Scientist: The target is a bacterial colicin E3-like ribonuclease domain-containing protein: MRVTRLPVPNPSYLDSAEYLGFVHGAKRWRSQCGQRLYTWDSYHGEIEVFNKRGRHVGVLDALSGNMIKEAVKGRKIDV

The starting antibody Fv, numbered sequentially along each chain, is: VH: QITLKESGPTLVKPTQTLTLTCTVSGFSLADDDVHWIRQPPGKALEWLGVIEEDGDTDYNAAFMSRLTITKDNSKNQVVLTMNNMDPVDTATYYCAREADSGYFLDYWGQGTLVTVSS VL: DIQMTQSPSSLSASVGDRVTITCKASQDVLNMLAWYQQKPGKAPKLLIYDSANLHTGVPDRFSGSGYGTDFTFTISSLQPEDIATYFCQQYFDYPYTFGQGTKLEIK

This is the structural model for those sequences.
């Protein structure tokens, strides 16, 4: 079975964020205030949110930027 | 039943090193994070730091130069060490467990008052 | 660091009154905000986590709301045993930071 990967929409909430390039094999963005890091979940088409220390704090809708899922404790990214 | 209890000296002289022990029961230090928080008399609570289940630590930058948190999982003990104590460090010191389901602190020890004076 | 500002600093109310306390964060903390009750000489007791969820065993007269930077804590009908200091705490990022507290007294 082929797994469908969803691209980042154009436009998207990430348009206002600073693109950092590939970090540890995945695209990463930083919020304007610098307090959040974002990654793209291409499987669900969603924005994963981390604090500046790499702890997962929630999931945002790709268009609106509204919180759609709560933090998953233990989910981390390297910073 | 989850419990945490702080123990150690109640009086420390300026410049001395404070060592406090948090003894836990009802959960494993290998699974859960433990935080240290203090409360100066009549003032707001101040977060000092955390030791995570894997032994990694994070410290409040205001204290990190003189603060060390360690643990011994087999003894159910988390140890706070704070160097160069000053009268302004007089406070009640608490340890607290981070919840399984989130980053909030769901169970606290009773606290121990540490007075720093000559 | 994320600053937590509570209002009011103290409050006097009668049994049965509705009590409201507010907390403002200096930056967006999502719903990652807890409310604690602390009685004199005792450890803080968690009442509400994630802005609005009651911790186990907490009476339903306590409630919370808010998202982002502005949060509200309410006691729907004040009871004599609710005399305490109440404070908010953000856990979005380290250092965890606390409001200065609201001392609640009965008239």
């Amino acid at each position: 079975m082929r797994v469908t990967r969803l691209p980042v929409p154009n436009p998207s909430y990430l348009d206002s964020a600073e693109y950092l390039g590939f970090v540890h094999g995945a695209k990463r963005w930083r919020s304007q205030c610098g307090q959040r890091l974002y990654t793209w979940d291409s499987y669900h088409g969603e924005i994963e949110v981390f604090n500046k220390r790499g702890r997962h704090v929630g999931v945002l809708d790709a268009l609106s930027g509204n919180m759609i899922k709560e933090a998953v404790k233990g989910r981390k990214i390297d910073v | 039943q989850i419990t945490l209890k702080e123990s150690g000296p109640t009086l420390v002289k300026p410049t001395q090193t404070l060592t406090l022990t948090c003894t836990v029961s009802g959960f494993s230090l290998a699974d859960d994070d433990v935080h240290w928080i203090r409360q100066p008399p009549g003032k707001a609570l101040e977060w000092l730091g955390v030791i995570e289940e894997d032994g990694d630590t994070d410290y409040n930058a205001a204290f990190m130069s003189r603060l060390t948190i360690t643990k011994d999982n087999s003894k159910n003990q988390v140890v706070l060490t704070m160097n160069n104590m000053d009268p302004v460090d007089t406070a009640t010191y608490y340890c607290a467990r981070e919840a399984d389901s989130g980053y909030f602190l769901d169970y606290w020890g009773q606290g121990t008052l540490v007075t720093v004076s000559s | 660091d994320i600053q937590m500002t509570q209002s009011p600093s103290s409050l006097s109310a009668s049994v049965g009154d509705r009590v409201t306390i507010t907390c403002k964060a200096s930056q967006d903390v999502l719903n990652m905000l807890a409310w604690y009750q602390q009685k004199p000489g005792k450890a803080p007791k968690l009442l509400i986590y994630d802005s609005a969820n009651l911790h186990t065993g907490v009476p339903d007269r306590f409630s919370g709301s808010g998202y982002g930077t502005d949060f509200t804590f309410t006691i729907s009908s004040l009871q004599p045993e609710d005399i305490a200091t109440y404070f908010c705490q953000q856990y979005f990022d380290y250092p965890y930071t606390f409001g200065q507290g609201t001392k609640l007294e009965i008239k």

Colleague: All structures and binding outcomes here are computed predictions, not measurements.

Scientist: VL L30, in CDR-L1, rests against the target's R36, V57 and M67. With L30→W, would the complex be more or less stable?

Colleague: About equally stable in the prediction, so the starting design remains the parent. Tryptophan also reaches target V49, G58 and L60, but VL Q27 loses its hydrogen bond to target Q35, and VL D93 its salt bridge to target R53. Gains and losses may cancel.

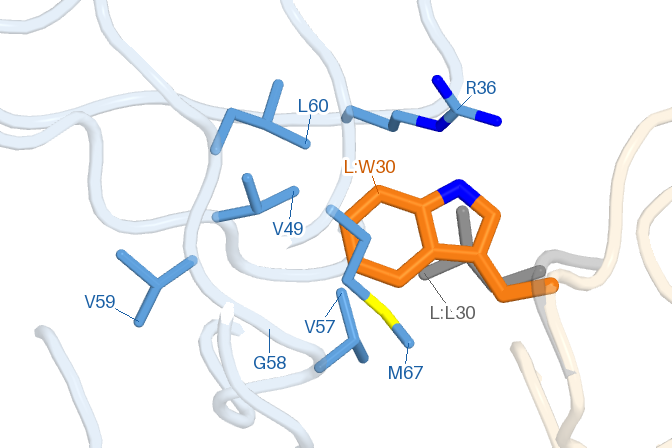
VL L30→W near target R36, V49, V57, L60 and M67, with the old side chain gray, the new one orange and target residues blue. Each close-up shows one of several predicted models, with close polar atoms joined by dashes; the text counts only contacts that most of the models share.

Scientist: Nearby, VL M32 touches target V57. Should I prioritize M32→L?

Colleague: Yes, predicted binding rises sharply, and this mutant becomes the parent. Leucine still touches V57, while target M67 trades its contact with VL L30 for one with VL N31. A compact, less flexible side chain may fit better, though the contacts hardly explain so large a gain.

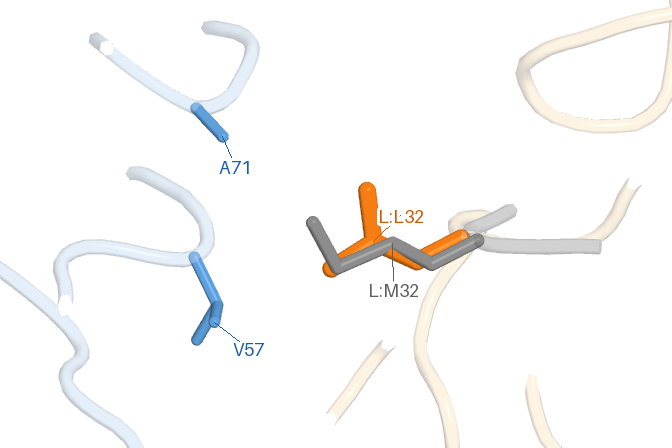
VL M32→L beside target V57 and A71.

Scientist: VH Y103, in CDR-H3, lies against target R55 and K73 and hydrogen-bonds to the backbone of target H56. Would you expect Y103→E to destabilise the complex?

Colleague: Yes, it is likely to be greatly destabilised. No reliable binding pose emerges. Glutamate complements those basic residues in charge, but presumably cannot replace the ring's packing and the hydroxyl's hydrogen bond.

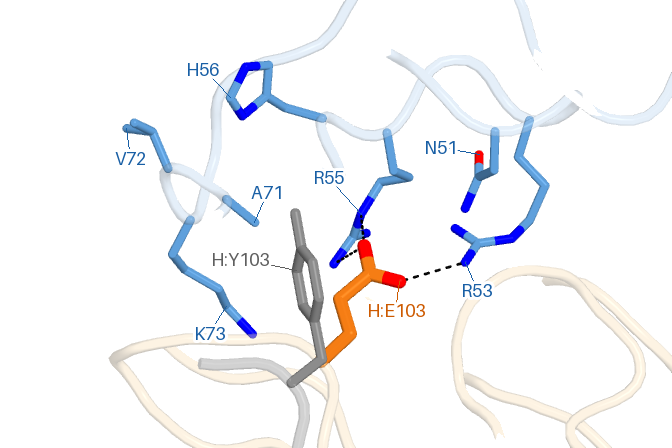
VH Y103→E with target R53, R55, H56 and K73.

Scientist: VH A30, in CDR-H1, has no consistent target contact. Does the A30→T mutant outperform the parent?

Colleague: No, predicted binding is on par, so alanine stays. VL Y91 gains a backbone hydrogen bond with target R55, but threonine itself makes no lasting contact, which probably explains the indifference.

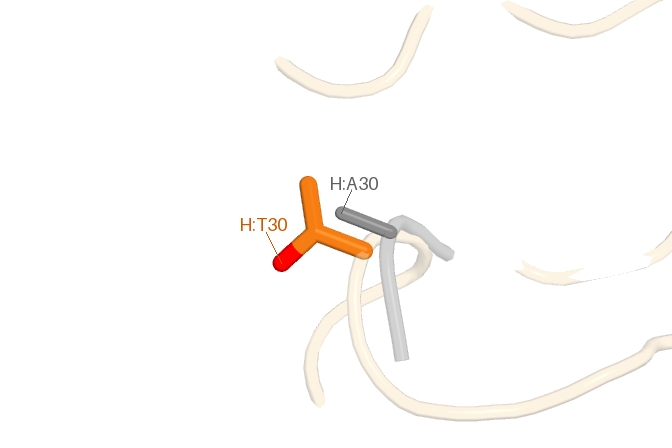
VH A30→T, with no target residue close enough to draw.

Scientist: Back to VL L32, against target V57. Would L32→Y make the complex more or less stable?

Colleague: Far less stable, by prediction. The antibody cannot be placed with confidence, so I can only infer that tyrosine is too bulky or polar for this spot.

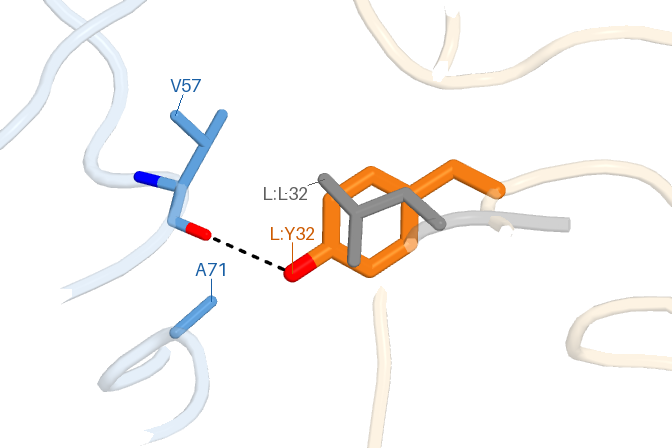
VL L32→Y beside target V57 and A71.

Scientist: VL F92, in CDR-L3, contacts target N51 and V57 and forms a backbone hydrogen bond with N51. Is F92→T worth prioritizing?

Colleague: No, predicted binding falls. The backbone bond survives, but both packing contacts go, and VL D28 swaps its salt bridge with target R36 for a backbone hydrogen bond. Threonine seems too small to cover what the ring covers.

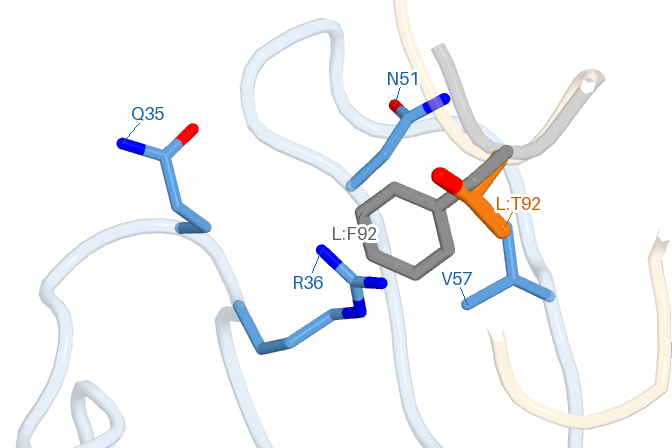
VL F92→T among target Q35, R36, N51 and V57.

Scientist: VH D100, in CDR-H3, only grazes target K73. Would D100→Y destabilise the complex?

Colleague: No, modelled stability stays about the same, and the parent is kept. Tyrosine also just brushes K73, so neither side chain appears to contribute much.

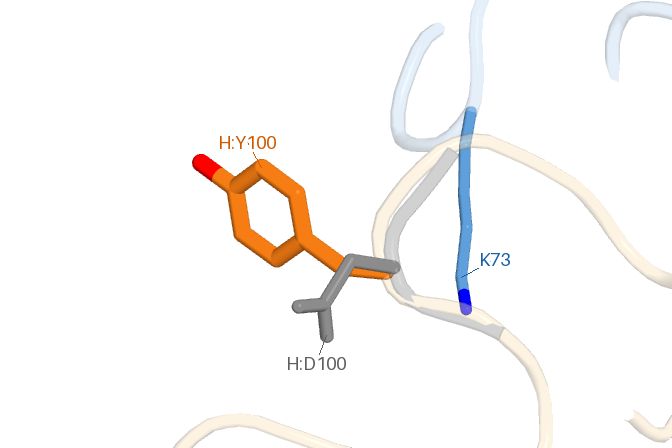
VH D100→Y near target K73.

Scientist: Take VH Y103 again, with its contacts to target R55, H56 and K73. Is it fair to say Y103→D outperforms the parent?

Colleague: No, it is predicted to underperform badly, with no dependable pose. As with glutamate, negative charge apparently cannot compensate for losing the tyrosine.

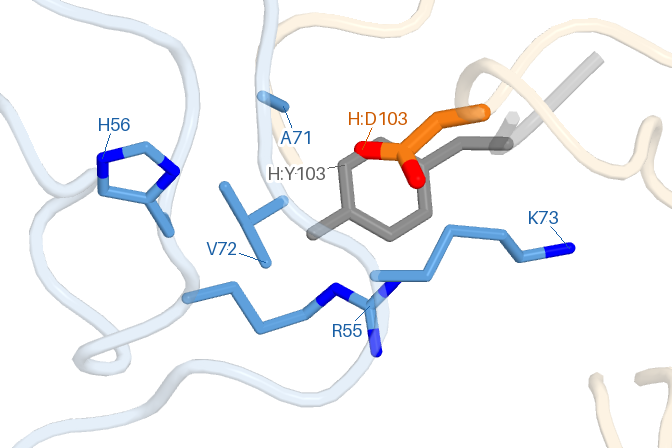
VH Y103→D with target R55, H56 and K73.

Scientist: VL D93, in CDR-L3, sits against target N51 and R53, hydrogen-bonding to the first and forming a salt bridge with the second. Does D93→Q leave the complex more or less stable?

Colleague: Less stable in the model. Glutamine still touches N51, but loses the hydrogen bond and the salt bridge. The carboxylate probably matters beside this basic target loop.

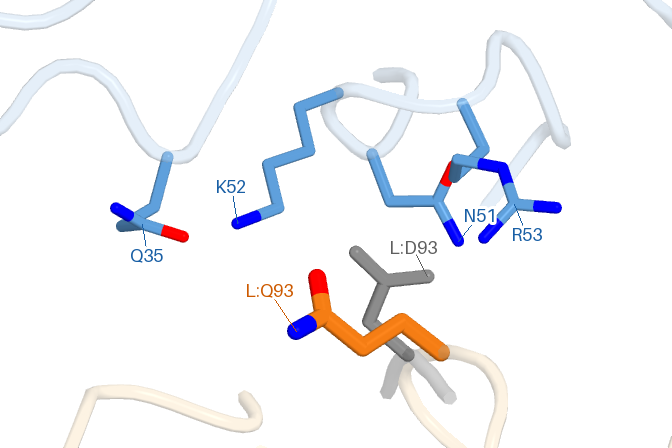
VL D93→Q near target Q35, N51, K52 and R53.

Scientist: Should I prioritize VH Y103→W, putting another aromatic where tyrosine meets target R55, H56 and K73?

Colleague: No, computed binding drops steeply. Tryptophan keeps the packing and the hydrogen bond to H56, but neighbouring VH G102 loses its backbone hydrogen bond to target K73. The larger ring may displace the loop, suggesting that the site needs tyrosine's particular shape.

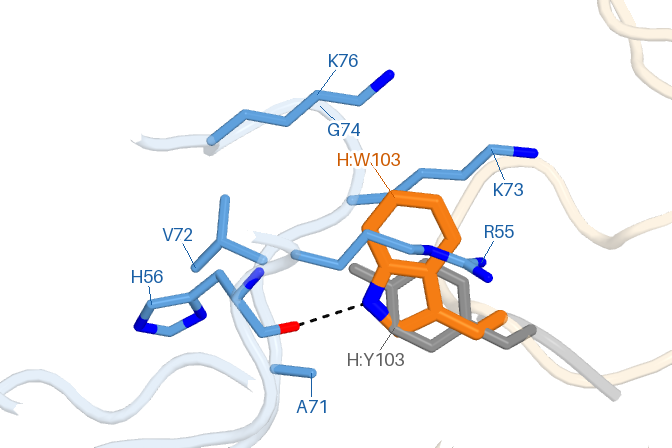
VH Y103→W with target R55, H56, K73 and K76.

Scientist: VH E98, in CDR-H3, leans on target K73 and forms a salt bridge with it. Would you expect E98→D to be destabilising?

Colleague: Yes, strongly so in the prediction. The salt bridge persists, and VH E52 gains one with target R55, but K73 loses both its packing with this residue and its hydrogen bond with VH G102. Glutamate's extra methylene may let the charges meet without disturbing the loop.

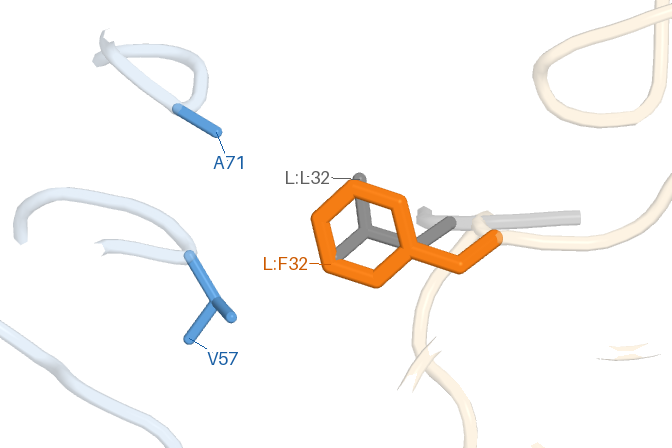
VL L32→F beside target V57 and A71.

Scientist: I have skipped a mutant that comes just before VH E98→D, on the same parent. VL L32 touches target V57. Does L32→F outperform the parent?

Colleague: No, it is predicted to underperform, though less severely than tyrosine. Phenylalanine keeps V57 and reaches target A71, but VL N31 and VL Y67 lose contact with target M67, even as VL L30 regains it. A ring here probably crowds the fit. Neither VL L32→F nor VH E98→D is carried forward.

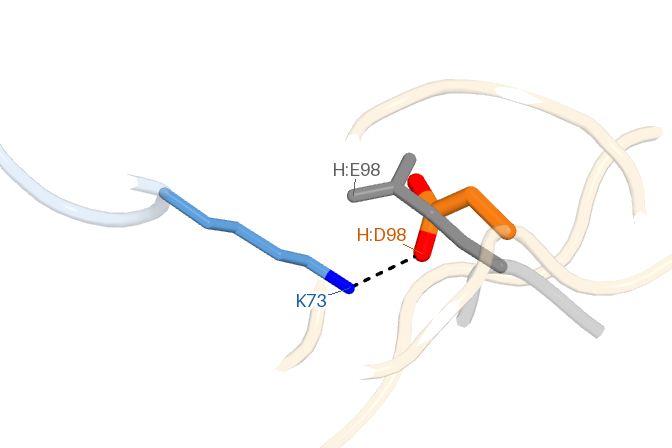
VH E98→D beside target K73.

Scientist: VH G102 makes that backbone hydrogen bond to target K73. With G102→Y, is the complex more or less stable?

Colleague: It is predicted to be much less stable. The bond remains, and VH D33 even gains a salt bridge with K73, so the contacts don't explain the loss. Perhaps the loop needs glycine's small size or backbone freedom.

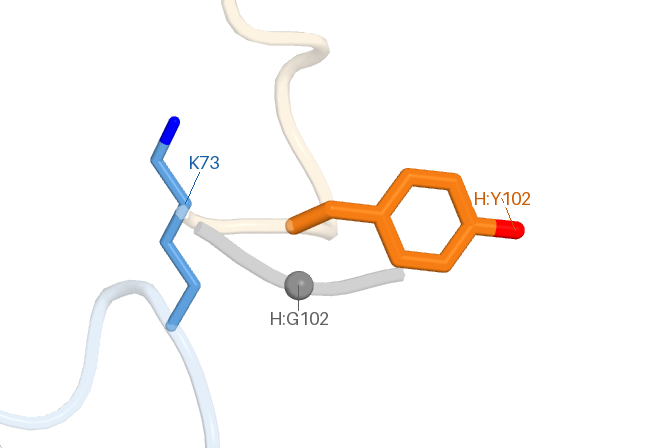
VH G102→Y beside target K73.

Scientist: Neither VH T57, in CDR-H2, nor VL N53, in CDR-L2, consistently touches the target. Should I prioritize a mutant combining VH T57→K and VL N53→K?

Colleague: Yes, expected binding rises, and both changes enter the parent. VL K53 forms a salt bridge with target E70, while VH K57 finds no regular partner. E70 lies near VL D50, so the lysine may also ease repulsion between those acids. Still, neither change appears alone, so neither can take the credit.

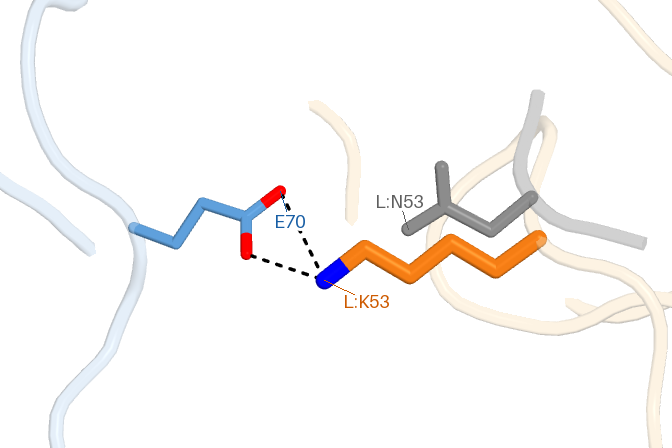
VL N53→K near target E70.

Scientist: In this parent, VL L30 touches target V57 and M67. Would you expect L30→F to destabilise the complex?

Colleague: No, it is predicted to stabilise it, and the change is kept. Phenylalanine gives up M67 but spans target R36, V49, V57 and L60. It may cover this largely hydrophobic patch without the disruption seen with the bigger tryptophan, although that mutant has a different parent.

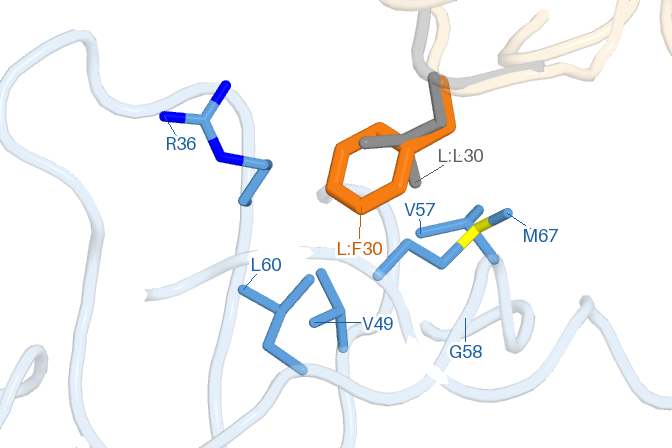
VL L30→F among target R36, V49, V57, L60 and M67.

Scientist: Which design is best overall?

Colleague: The one carrying VH T57→K with VL L30→F, M32→L and N53→K. Its modelled interface is confident, and its predicted binding is far better than the starting design's: VH: QITLKESGPTLVKPTQTLTLTCTVSGFSLADDDVHWIRQPPGKALEWLGVIEEDGDKDYNAAFMSRLTITKDNSKNQVVLTMNNMDPVDTATYYCAREADSGYFLDYWGQGTLVTVSS VL: DIQMTQSPSSLSASVGDRVTITCKASQDVFNLLAWYQQKPGKAPKLLIYDSAKLHTGVPDRFSGSGYGTDFTFTISSLQPEDIATYFCQQYFDYPYTFGQGTKLEIK

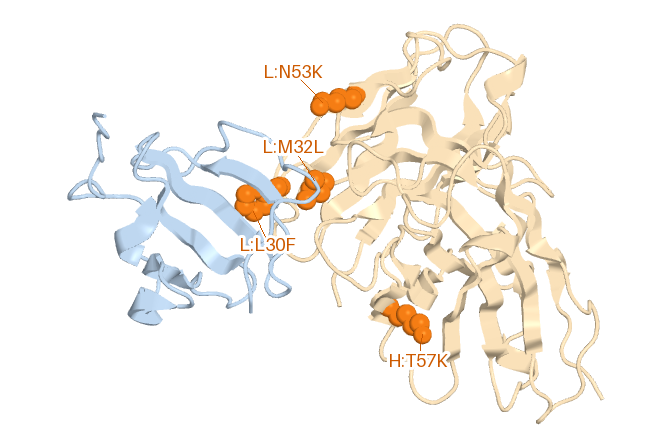
The whole final complex, with the target pale blue, the binder pale orange and side chains that differ from the start as orange spheres.

Scientist: So what does this target want from a binder?

Colleague: The predictions favor carefully sized hydrophobic side chains around target V57: phenylalanine at VL 30 and VL 92, and leucine at VL 32. Against the target's basic loops, they favor VH E98, G102 and Y103 around K73, and VL D93 beside R53. Lysine at VL 53, facing target E70, looks useful, though it is supported only together with VH K57.

They argue against aromatics at VL 32, threonine at VL 92, neutralising VL D93, shortening VH E98, adding bulk at VH G102, or replacing VH Y103 with an acid or tryptophan. The changes at VH 30 and VH 100, where contact is minimal, make little predicted difference.